# Fitting an antibody to the acidic helix of MioC

A tyrosine stands among the glutamates of a helix in MioC from Paraglaciecola, the target of this antibody Fv. Nothing here is measured: structures and binding effects alike are computational predictions.

Target sequence: MVDFEIIVGSVLGASEYVAEAIEEKLTEYKLTSQVHLSPDLTEISNAATWIICTSTHGAGDLPDNIHKFIKQVESTDLSGTTFILVGLGDSSYDTFCHGALKIEKILKNSGARLDTPALNIDVLNQPIPEHSAIQWLEIWLDSRG

Starting design: VH: QVQLVQSGAEVKKPGSSVKVSCKASGYTITYDRIHWVRQAPGQGLEWIGYIVPKVGYAEYNQKFKDKATITADESTNTAYMELSSLRSEDTAVYYCARVLFAKAYWGQGTLVTVSS VL: DIQMTQSPSTLSASVGDRVTITCSASSSIYNLHWYQQKPGKAPKLLIYTASTLASGVPARFSGSGSGTEFTLTISSLQPDDFATYYCHQRVLYPWTFGQGTKVEVK

Modelled complex:
Amino acid sequence: MVDFEIIVGSVLGASEYVAEAIEEKLTEYKLTSQVHLSPDLTEISNAATWIICTSTHGAGDLPDNIHKFIKQVESTDLSGTTFILVGLGDSSYDTFCHGALKIEKILKNSGARLDTPALNIDVLNQPIPEHSAIQWLEIWLDSRG
Amino acid sequence: QVQLVQSGAEVKKPGSSVKVSCKASGYTITYDRIHWVRQAPGQGLEWIGYIVPKVGYAEYNQKFKDKATITADESTNTAYMELSSLRSEDTAVYYCARVLFAKAYWGQGTLVTVSS
Amino acid sequence: DIQMTQSPSTLSASVGDRVTITCSASSSIYNLHWYQQKPGKAPKLLIYTASTLASGVPARFSGSGSGTEFTLTISSLQPDDFATYYCHQRVLYPWTFGQGTKVEVK
Repeated sequence: MVDFEIIVGSVLGASEYVAEAIEEKLTEYKLTSQVHLSPDLTEISNAATWIICTSTHGAGDLPDNIHKFIKQVESTDLSGTTFILVGLGDSSYDTFCHGALKIEKILKNSGARLDTPALNIDVLNQPIPEHSAIQWLEIWLDSRG
Repeated sequence: QVQLVQSGAEVKKPGSSVKVSCKASGYTITYDRIHWVRQAPGQGLEWIGYIVPKVGYAEYNQKFKDKATITADESTNTAYMELSSLRSEDTAVYYCARVLFAKAYWGQGTLVTVSS
Repeated sequence: DIQMTQSPSTLSASVGDRVTITCSASSSIYNLHWYQQKPGKAPKLLIYTASTLASGVPARFSGSGSGTEFTLTISSLQPDDFATYYCHQRVLYPWTFGQGTKVEVK
């Protein structure tokens, strides 16, 4: 059982780089984690804190790799589950970070609790988005304890 | 199913330039990082740099910053590396790569031979 | 820059031998990766994060170490294992590789 489950929604690559940096930072804090690049709720612990890293697909939808996970979540009571969320977007699109907004809404509707305001990163302004994500994560980790 | 396919071998004269292509299939490179690594004959691996195609952001090993220029074309899902002012010591196999987590996808390599 | 030094540079071995290759980093690093490369081919990821086997890699390969000292072990060398092996760090830019260890038939 890990301290964190890192759930990645990405066909773009940026969310994966953020997820890798988060995994490494958690290791520096002596915390355990598992990364899910093809998330399946049956393999994800509800007792762990969830870290969602997701981009926005085409018309503002979630990336294809997490559609199964979302269907599972919509049919599951997640009361008692805590999550934090990083959204990645491209501000040249009207649908900027809509994927992250969709996931936040779905998880809350299933009973999960967002533990800190979601971080939304514009990859046009932040070509190395993990720098922003790590600063945000450090603040949150330090505040827990 | 992720594949990186590179352009064919090149034979060049000293002082000329060469542009190597790396076409990706099985995913879209727009927000990814495409790395370039070289290997001189009988030698080890040297990292050249990478590009983030969407923004054109590139980072280079200082050894290669005046030799290599890394670019990308989103419309063809292709990254490029251009080598300028070629010299005999630039003779090498050049690889493009995507390396993240437990996954490493390498192109097949492009031999660039510089001879007078 | 983090310098990666492999030992030995060349190793002569027979099928069935236990082979050990070491890699030293000039600074402490969190993660180290091992690649196998055969002539005319691209490098193939063998071990990531010091000790985890990549998908499809035979169990005779193992990795260990932390900090500045890392080891790749082949418990019983097979004909397919004659190749050059590289350690790789990507903790900091520039990415750096060891100079390589060629494992050749005795």

Numbering is sequential along each chain. Antibody residues carry VH or VL, and unprefixed residues are the target's. That tyrosine is Y17, and its helix also presents E16, E20, E23 and E24. Each candidate is made from the parent, the best design so far, and compared with it.

## The edges of the site

VH K54 forms a salt bridge with D90 and rests on L124, VH V55 also touches L124, and VH R98 pairs with E16. Are VH K54E, V55L and R98K likely to improve, impair or maintain binding? They likely impair it. The leucine reaches V123 and P127, but the lysine finds no steady partner and VH Y31 loses its contacts. The glutamate sits near D90, probably turning attraction into repulsion.

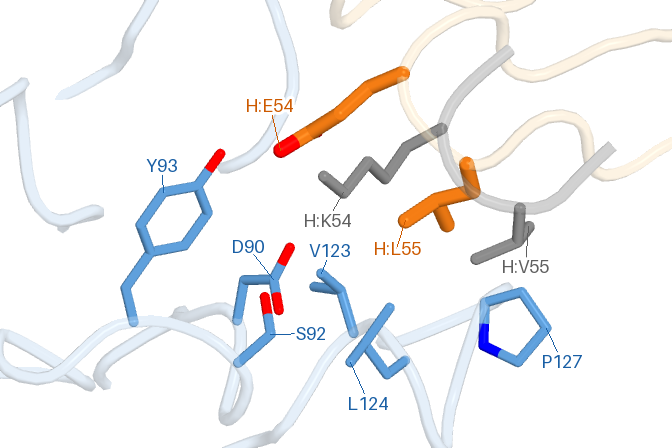
VH V55L and K54E near D90, V123, L124 and P127, with old side chains gray, new ones orange and target residues blue. Throughout, dashed lines are the polar contacts of just the one model drawn; the description keeps to bonds found in a majority of the models.

VH D32 hydrogen-bonds to Y17, VL Y30 touches E28, and VL R90 pairs with E20. Do VH D32E, VL Y30F and VL R90K sacrifice predicted strength? Yes. The lysine keeps the salt bridge and the phenylalanine shifts to E24 and T27, but the longer acid only grazes G13 and Y17. Its lost hydrogen bond may contribute.

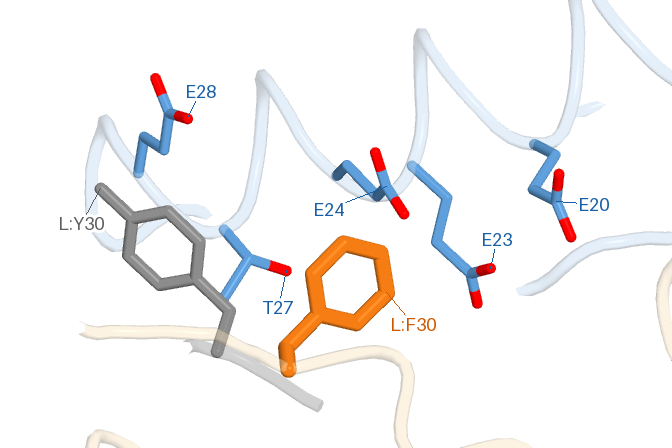
VL Y30F beside E24, T27 and E28.

VH R33 contacts Y17, I128 and E130, VH Y57 covers P127 and I128, and VH F101 lies against E16, A19, E20, V35 and L37. Where does a candidate with VH R33L, Y57W and F101W land? Far below the parent in predicted binding, with no reliable placement. Leucine cannot form a salt bridge to E130, and the tryptophans may be too bulky.

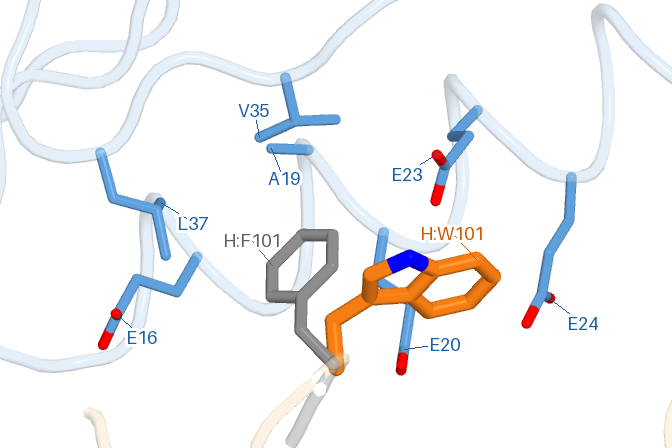
VH F101W overlaid on the parent's pose, near E16, E20, V35 and L37.

VH Y31 hydrogen-bonds to D90 and touches V123. How should VH Y31V rank when joined by VH Y57I, which replaces the ring over P127 and I128? Far below the parent, the prediction says, and its pose is uncertain. Small branched side chains probably cannot cover what two tyrosines do.

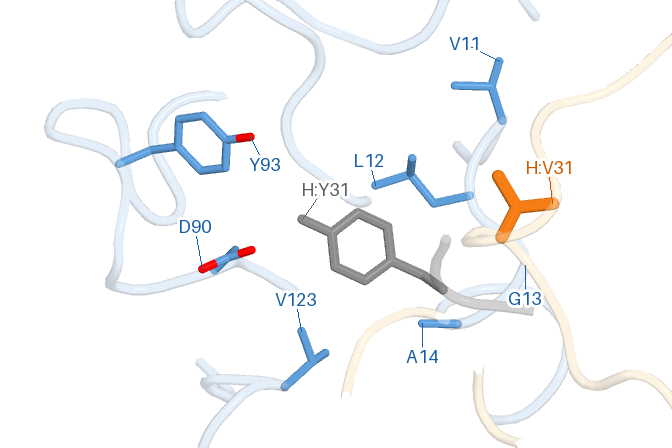
VH Y31V overlaid on the parent's pose, near D90 and V123.

Say we make VH Y31I at that D90 contact, VH V55G beside L124, and VL N31G where asparagine brushes E24. Gain, loss or no real change? A large predicted loss. No dependable pose emerges, though losing the tyrosine again is a plausible cause, and glycines leave no side chain for packing.

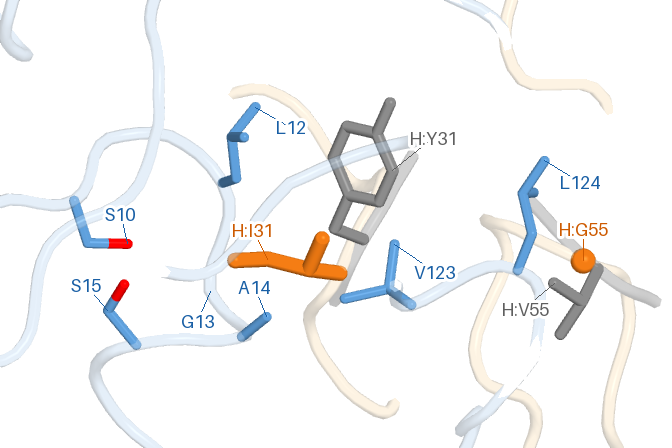
VH Y31I and V55G overlaid on the parent's pose, near V123 and L124.

## CDR-H3 and the helix

VH L100 rests on E16 and Y17, while VH F101 spans the helix, V35 and L37. What are VH L100V and F101L likely to do to binding? They likely improve it, and this candidate becomes the parent. The valine adds contact with E20. The leucine gives up A19 but keeps the other neighbours, and a backbone hydrogen bond to E20 appears. Together, the smaller side chains may let the loop settle closer.

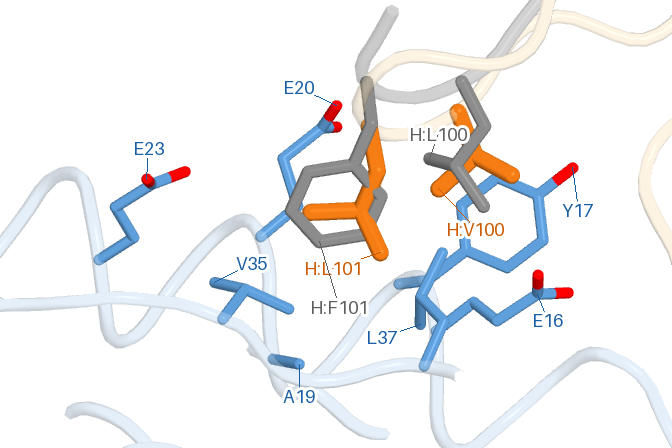
VH L100V and F101L against E16, Y17, E20, V35 and L37.

VH K103 only skims L37, and VL V91 and VL Y93 have no lasting target contact. Do VH K103R, VL V91G and VL Y93I cost strength? No, predicted strength improves, and all three pass into the new parent. The arginine forms a salt bridge with E16, the glycine grazes E24, and the isoleucine stays clear, while VH R33 lets go of I128. The added charge pair is the likeliest explanation, though it is not tested alone.

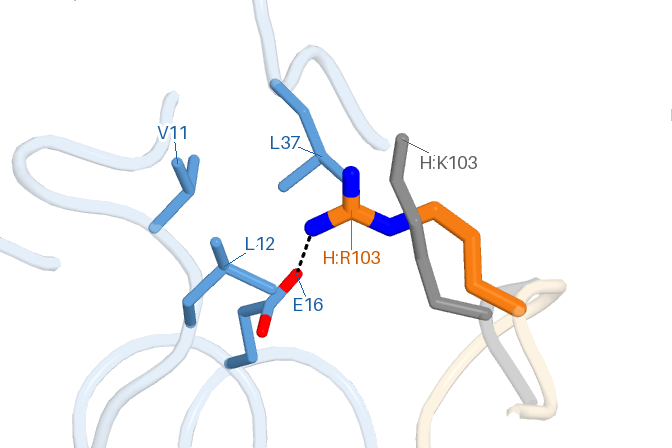
VH K103R near E16 and L37.

VH V52 lightly touches P127 and I128, VH V99 brushes Y17, and VH V100 meets E16, Y17 and E20. Where do VH V52I, V99N and V100L land? Far below the parent in modelled binding. The isoleucine packs against P127 and the asparagine still only brushes Y17. The leucine trades Y17 and E20 for G13, and VH R98 loses its bridge to E16, suggesting a displaced loop.

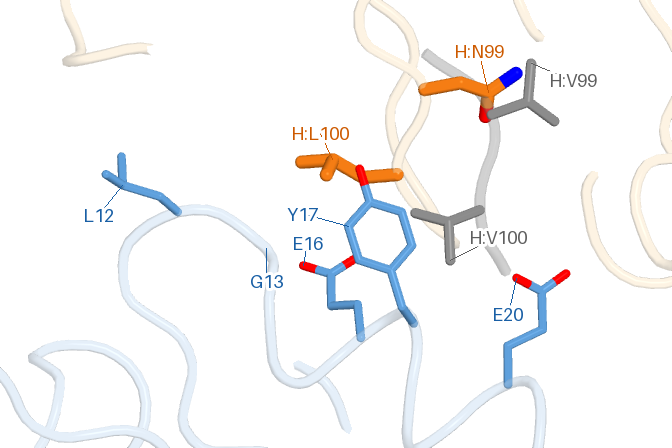
VH V100L and V99N near G13, E16, Y17 and E20.

VH V55 now touches L124 and P127, and VH L101 lies across E16, E20, V35 and L37. How should VH V55L with L101F rank? Below the parent, by prediction. Both keep their contacts and the ring regains A19, but VH V2 leaves L12, VH Y50 leaves I128, and VL Y48 loses a hydrogen bond to E23. Extra bulk may shift the whole Fv.

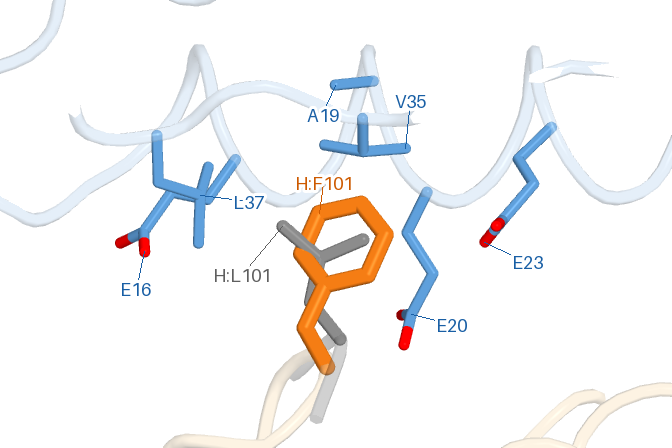
VH L101F beside A19, E20, V35 and L37.

## The helix face and its flanking loops

VH A102 has no steady partner, and VL N31 now hydrogen-bonds to E24. Suppose we make VH A102S and VL N31S: gain, loss or neither? No real change is predicted, so the parent stays. The VH serine grazes L37, and the VL serine keeps the E24 bond, apparently an adequate substitute. VH L101 picks up A19 while VL Y48 releases E23.

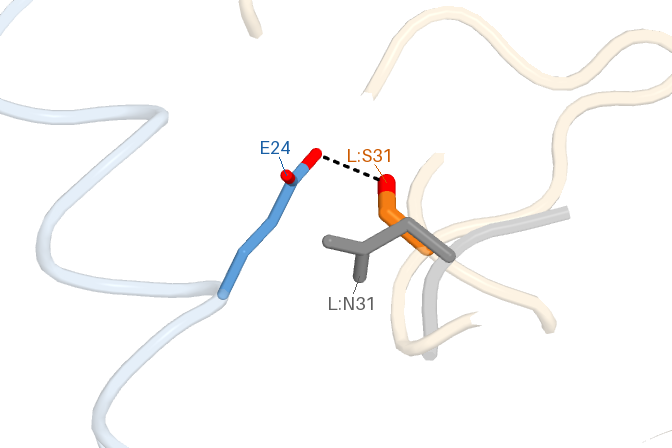
VL N31S beside E24.

VH D32 hydrogen-bonds to Y17, and VH R33 rests on Y17 while pairing with E130. Would VH D32Y and R33Y improve, impair or maintain binding? They likely maintain it, and the parent is kept. VH Y32 covers G13, E16 and Y17 and hydrogen-bonds to E16, while VH Y33 bonds to Y17 and E130. These contacts may offset the lost salt bridge and the lost bond from VH Y31 to D90.

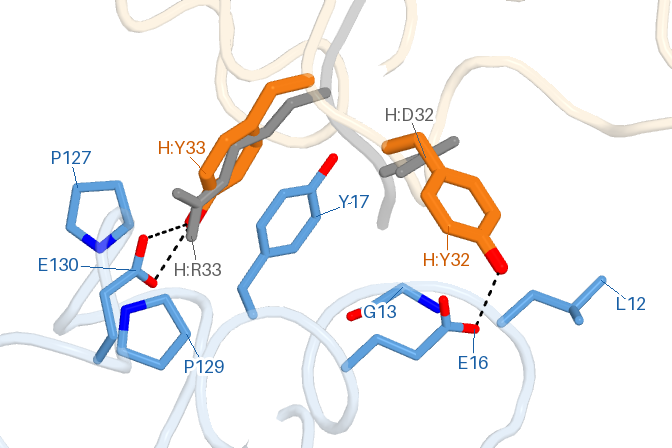
VH D32Y and R33Y near E16, Y17 and E130.

VH T30 makes no steady contact, VH V55 meets L124 and P127, and VH V100 sits on the helix. Do VH T30D, V55S and V100L give up strength? Yes, predicted strength falls. The aspartate grazes L12, the serine hardly reaches P127, and the leucine misses E20. VH K54 also loses D90 and L124, so a loosened CDR-H2 may outweigh new VL contacts with E23 and E24.

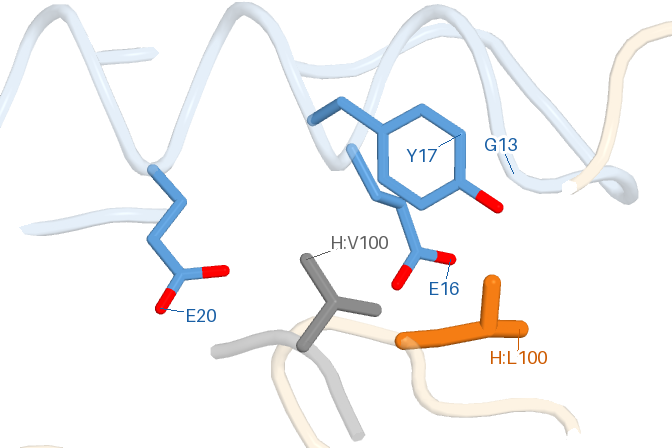
VH V100L near E16, Y17 and E20.

VH T28 brushes L12, and VH V100 touches E16, Y17 and E20. Where does the VH T28F and V100F candidate land? Far below the parent in computed binding. VH F28 finds no stable partner. VH F100 keeps the valine's neighbours, but VH L101 loses its E16 contact and its backbone bond to E20, as though the ring wedges the loop away.

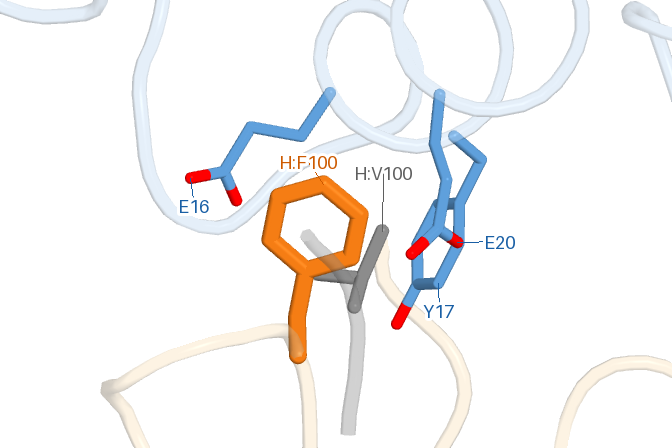
VH V100F against E16, Y17 and E20.

VH R33 and VH V100 both rest on Y17, and the arginine also pairs with E130. How should VH R33W with V100I rank? Far below the parent, with no trustworthy pose predicted. Enlarging both may crowd Y17, but there are no contacts to confirm this.

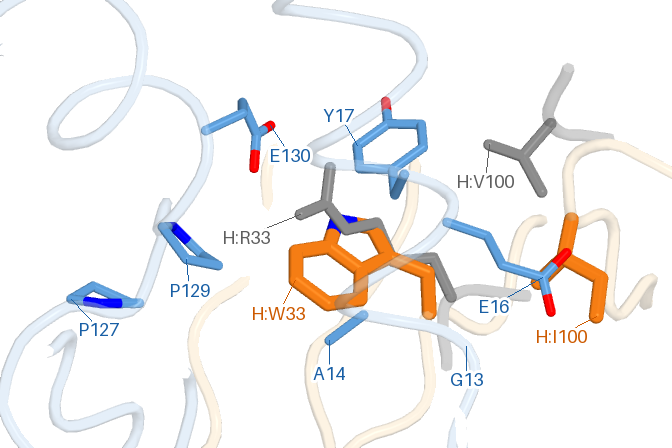
VH R33W and V100I near Y17 and E130.

VH D32 bonds to Y17, VH Y50 covers I128, and VL Y30 lies on T27 and E28. Say we introduce VH D32E, VH Y50A and VL Y30W. Gain, loss or no real change? A large predicted loss, without a clear placement. Alanine would likely uncover I128, and the glutamate may again miss its bond to Y17.

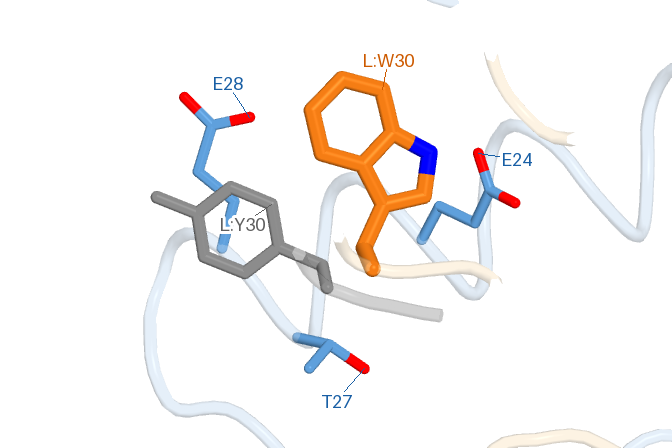
VL Y30W overlaid on the parent's pose, near E24, T27 and E28.

VH R33 pairs with E130, VH R98 pairs with E16, and VH L101 reaches V35 and L37. What are VH R33F, R98Y and L101K likely to do? They likely impair binding severely, and the pose is unresolved. Two salt-bridging arginines disappear, and the lysine would bring charge to a partly hydrophobic patch.

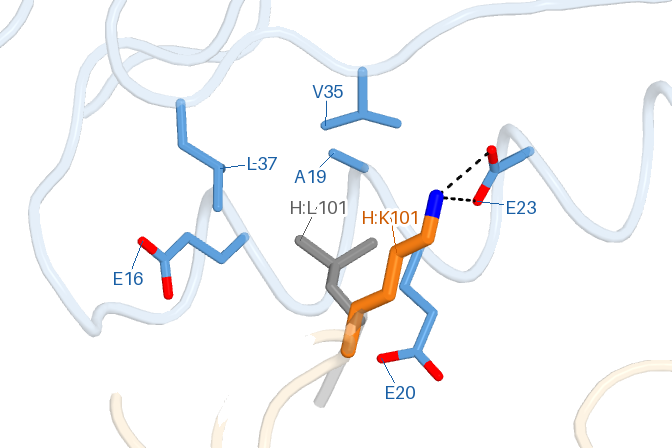
VH L101K near E16, E20, V35 and L37.

## What the target asks of a binder

The best design carries VH L100V, F101L and K103R with VL V91G and Y93I. It is predicted to bind far better than the start, with a confidently modelled interface.

Final design: VH: QVQLVQSGAEVKKPGSSVKVSCKASGYTITYDRIHWVRQAPGQGLEWIGYIVPKVGYAEYNQKFKDKATITADESTNTAYMELSSLRSEDTAVYYCARVVLARAYWGQGTLVTVSS VL: DIQMTQSPSTLSASVGDRVTITCSASSSIYNLHWYQQKPGKAPKLLIYTASTLASGVPARFSGSGSGTEFTLTISSLQPDDFATYYCHQRGLIPWTFGQGTKVEVK

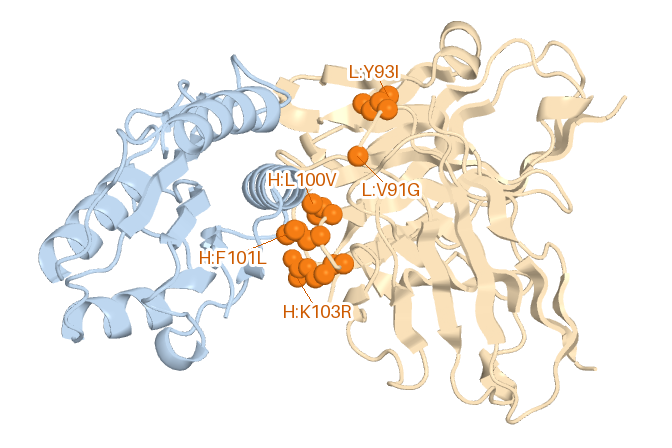
The final complex, with the target pale blue, the binder pale orange and changed side chains as orange spheres.

Since changes come in groups, credit for any one position is an inference. The predictions favor compact hydrophobic residues against the helix: valine at VH 100, and leucine at VH 101 reaching V35 and L37. Around them they favor positive partners for the target's acids, with VH R98 and VH R103 at E16, VL R90 at E20, and VH K54 at D90.

Near Y17 and E130, VH 32 and 33 appear to need hydrogen-bonding side chains, either aspartate with arginine or two tyrosines. VL 31 accepts asparagine or serine beside E24. The predictions also favor keeping VH Y31 against D90 and V123, and VH Y50, V55 and Y57 over L124, P127 and I128.

They argue against enlarging VH 100 or 101, stripping those tyrosine rings, lengthening VH D32 to glutamate, and placing an acid next to D90.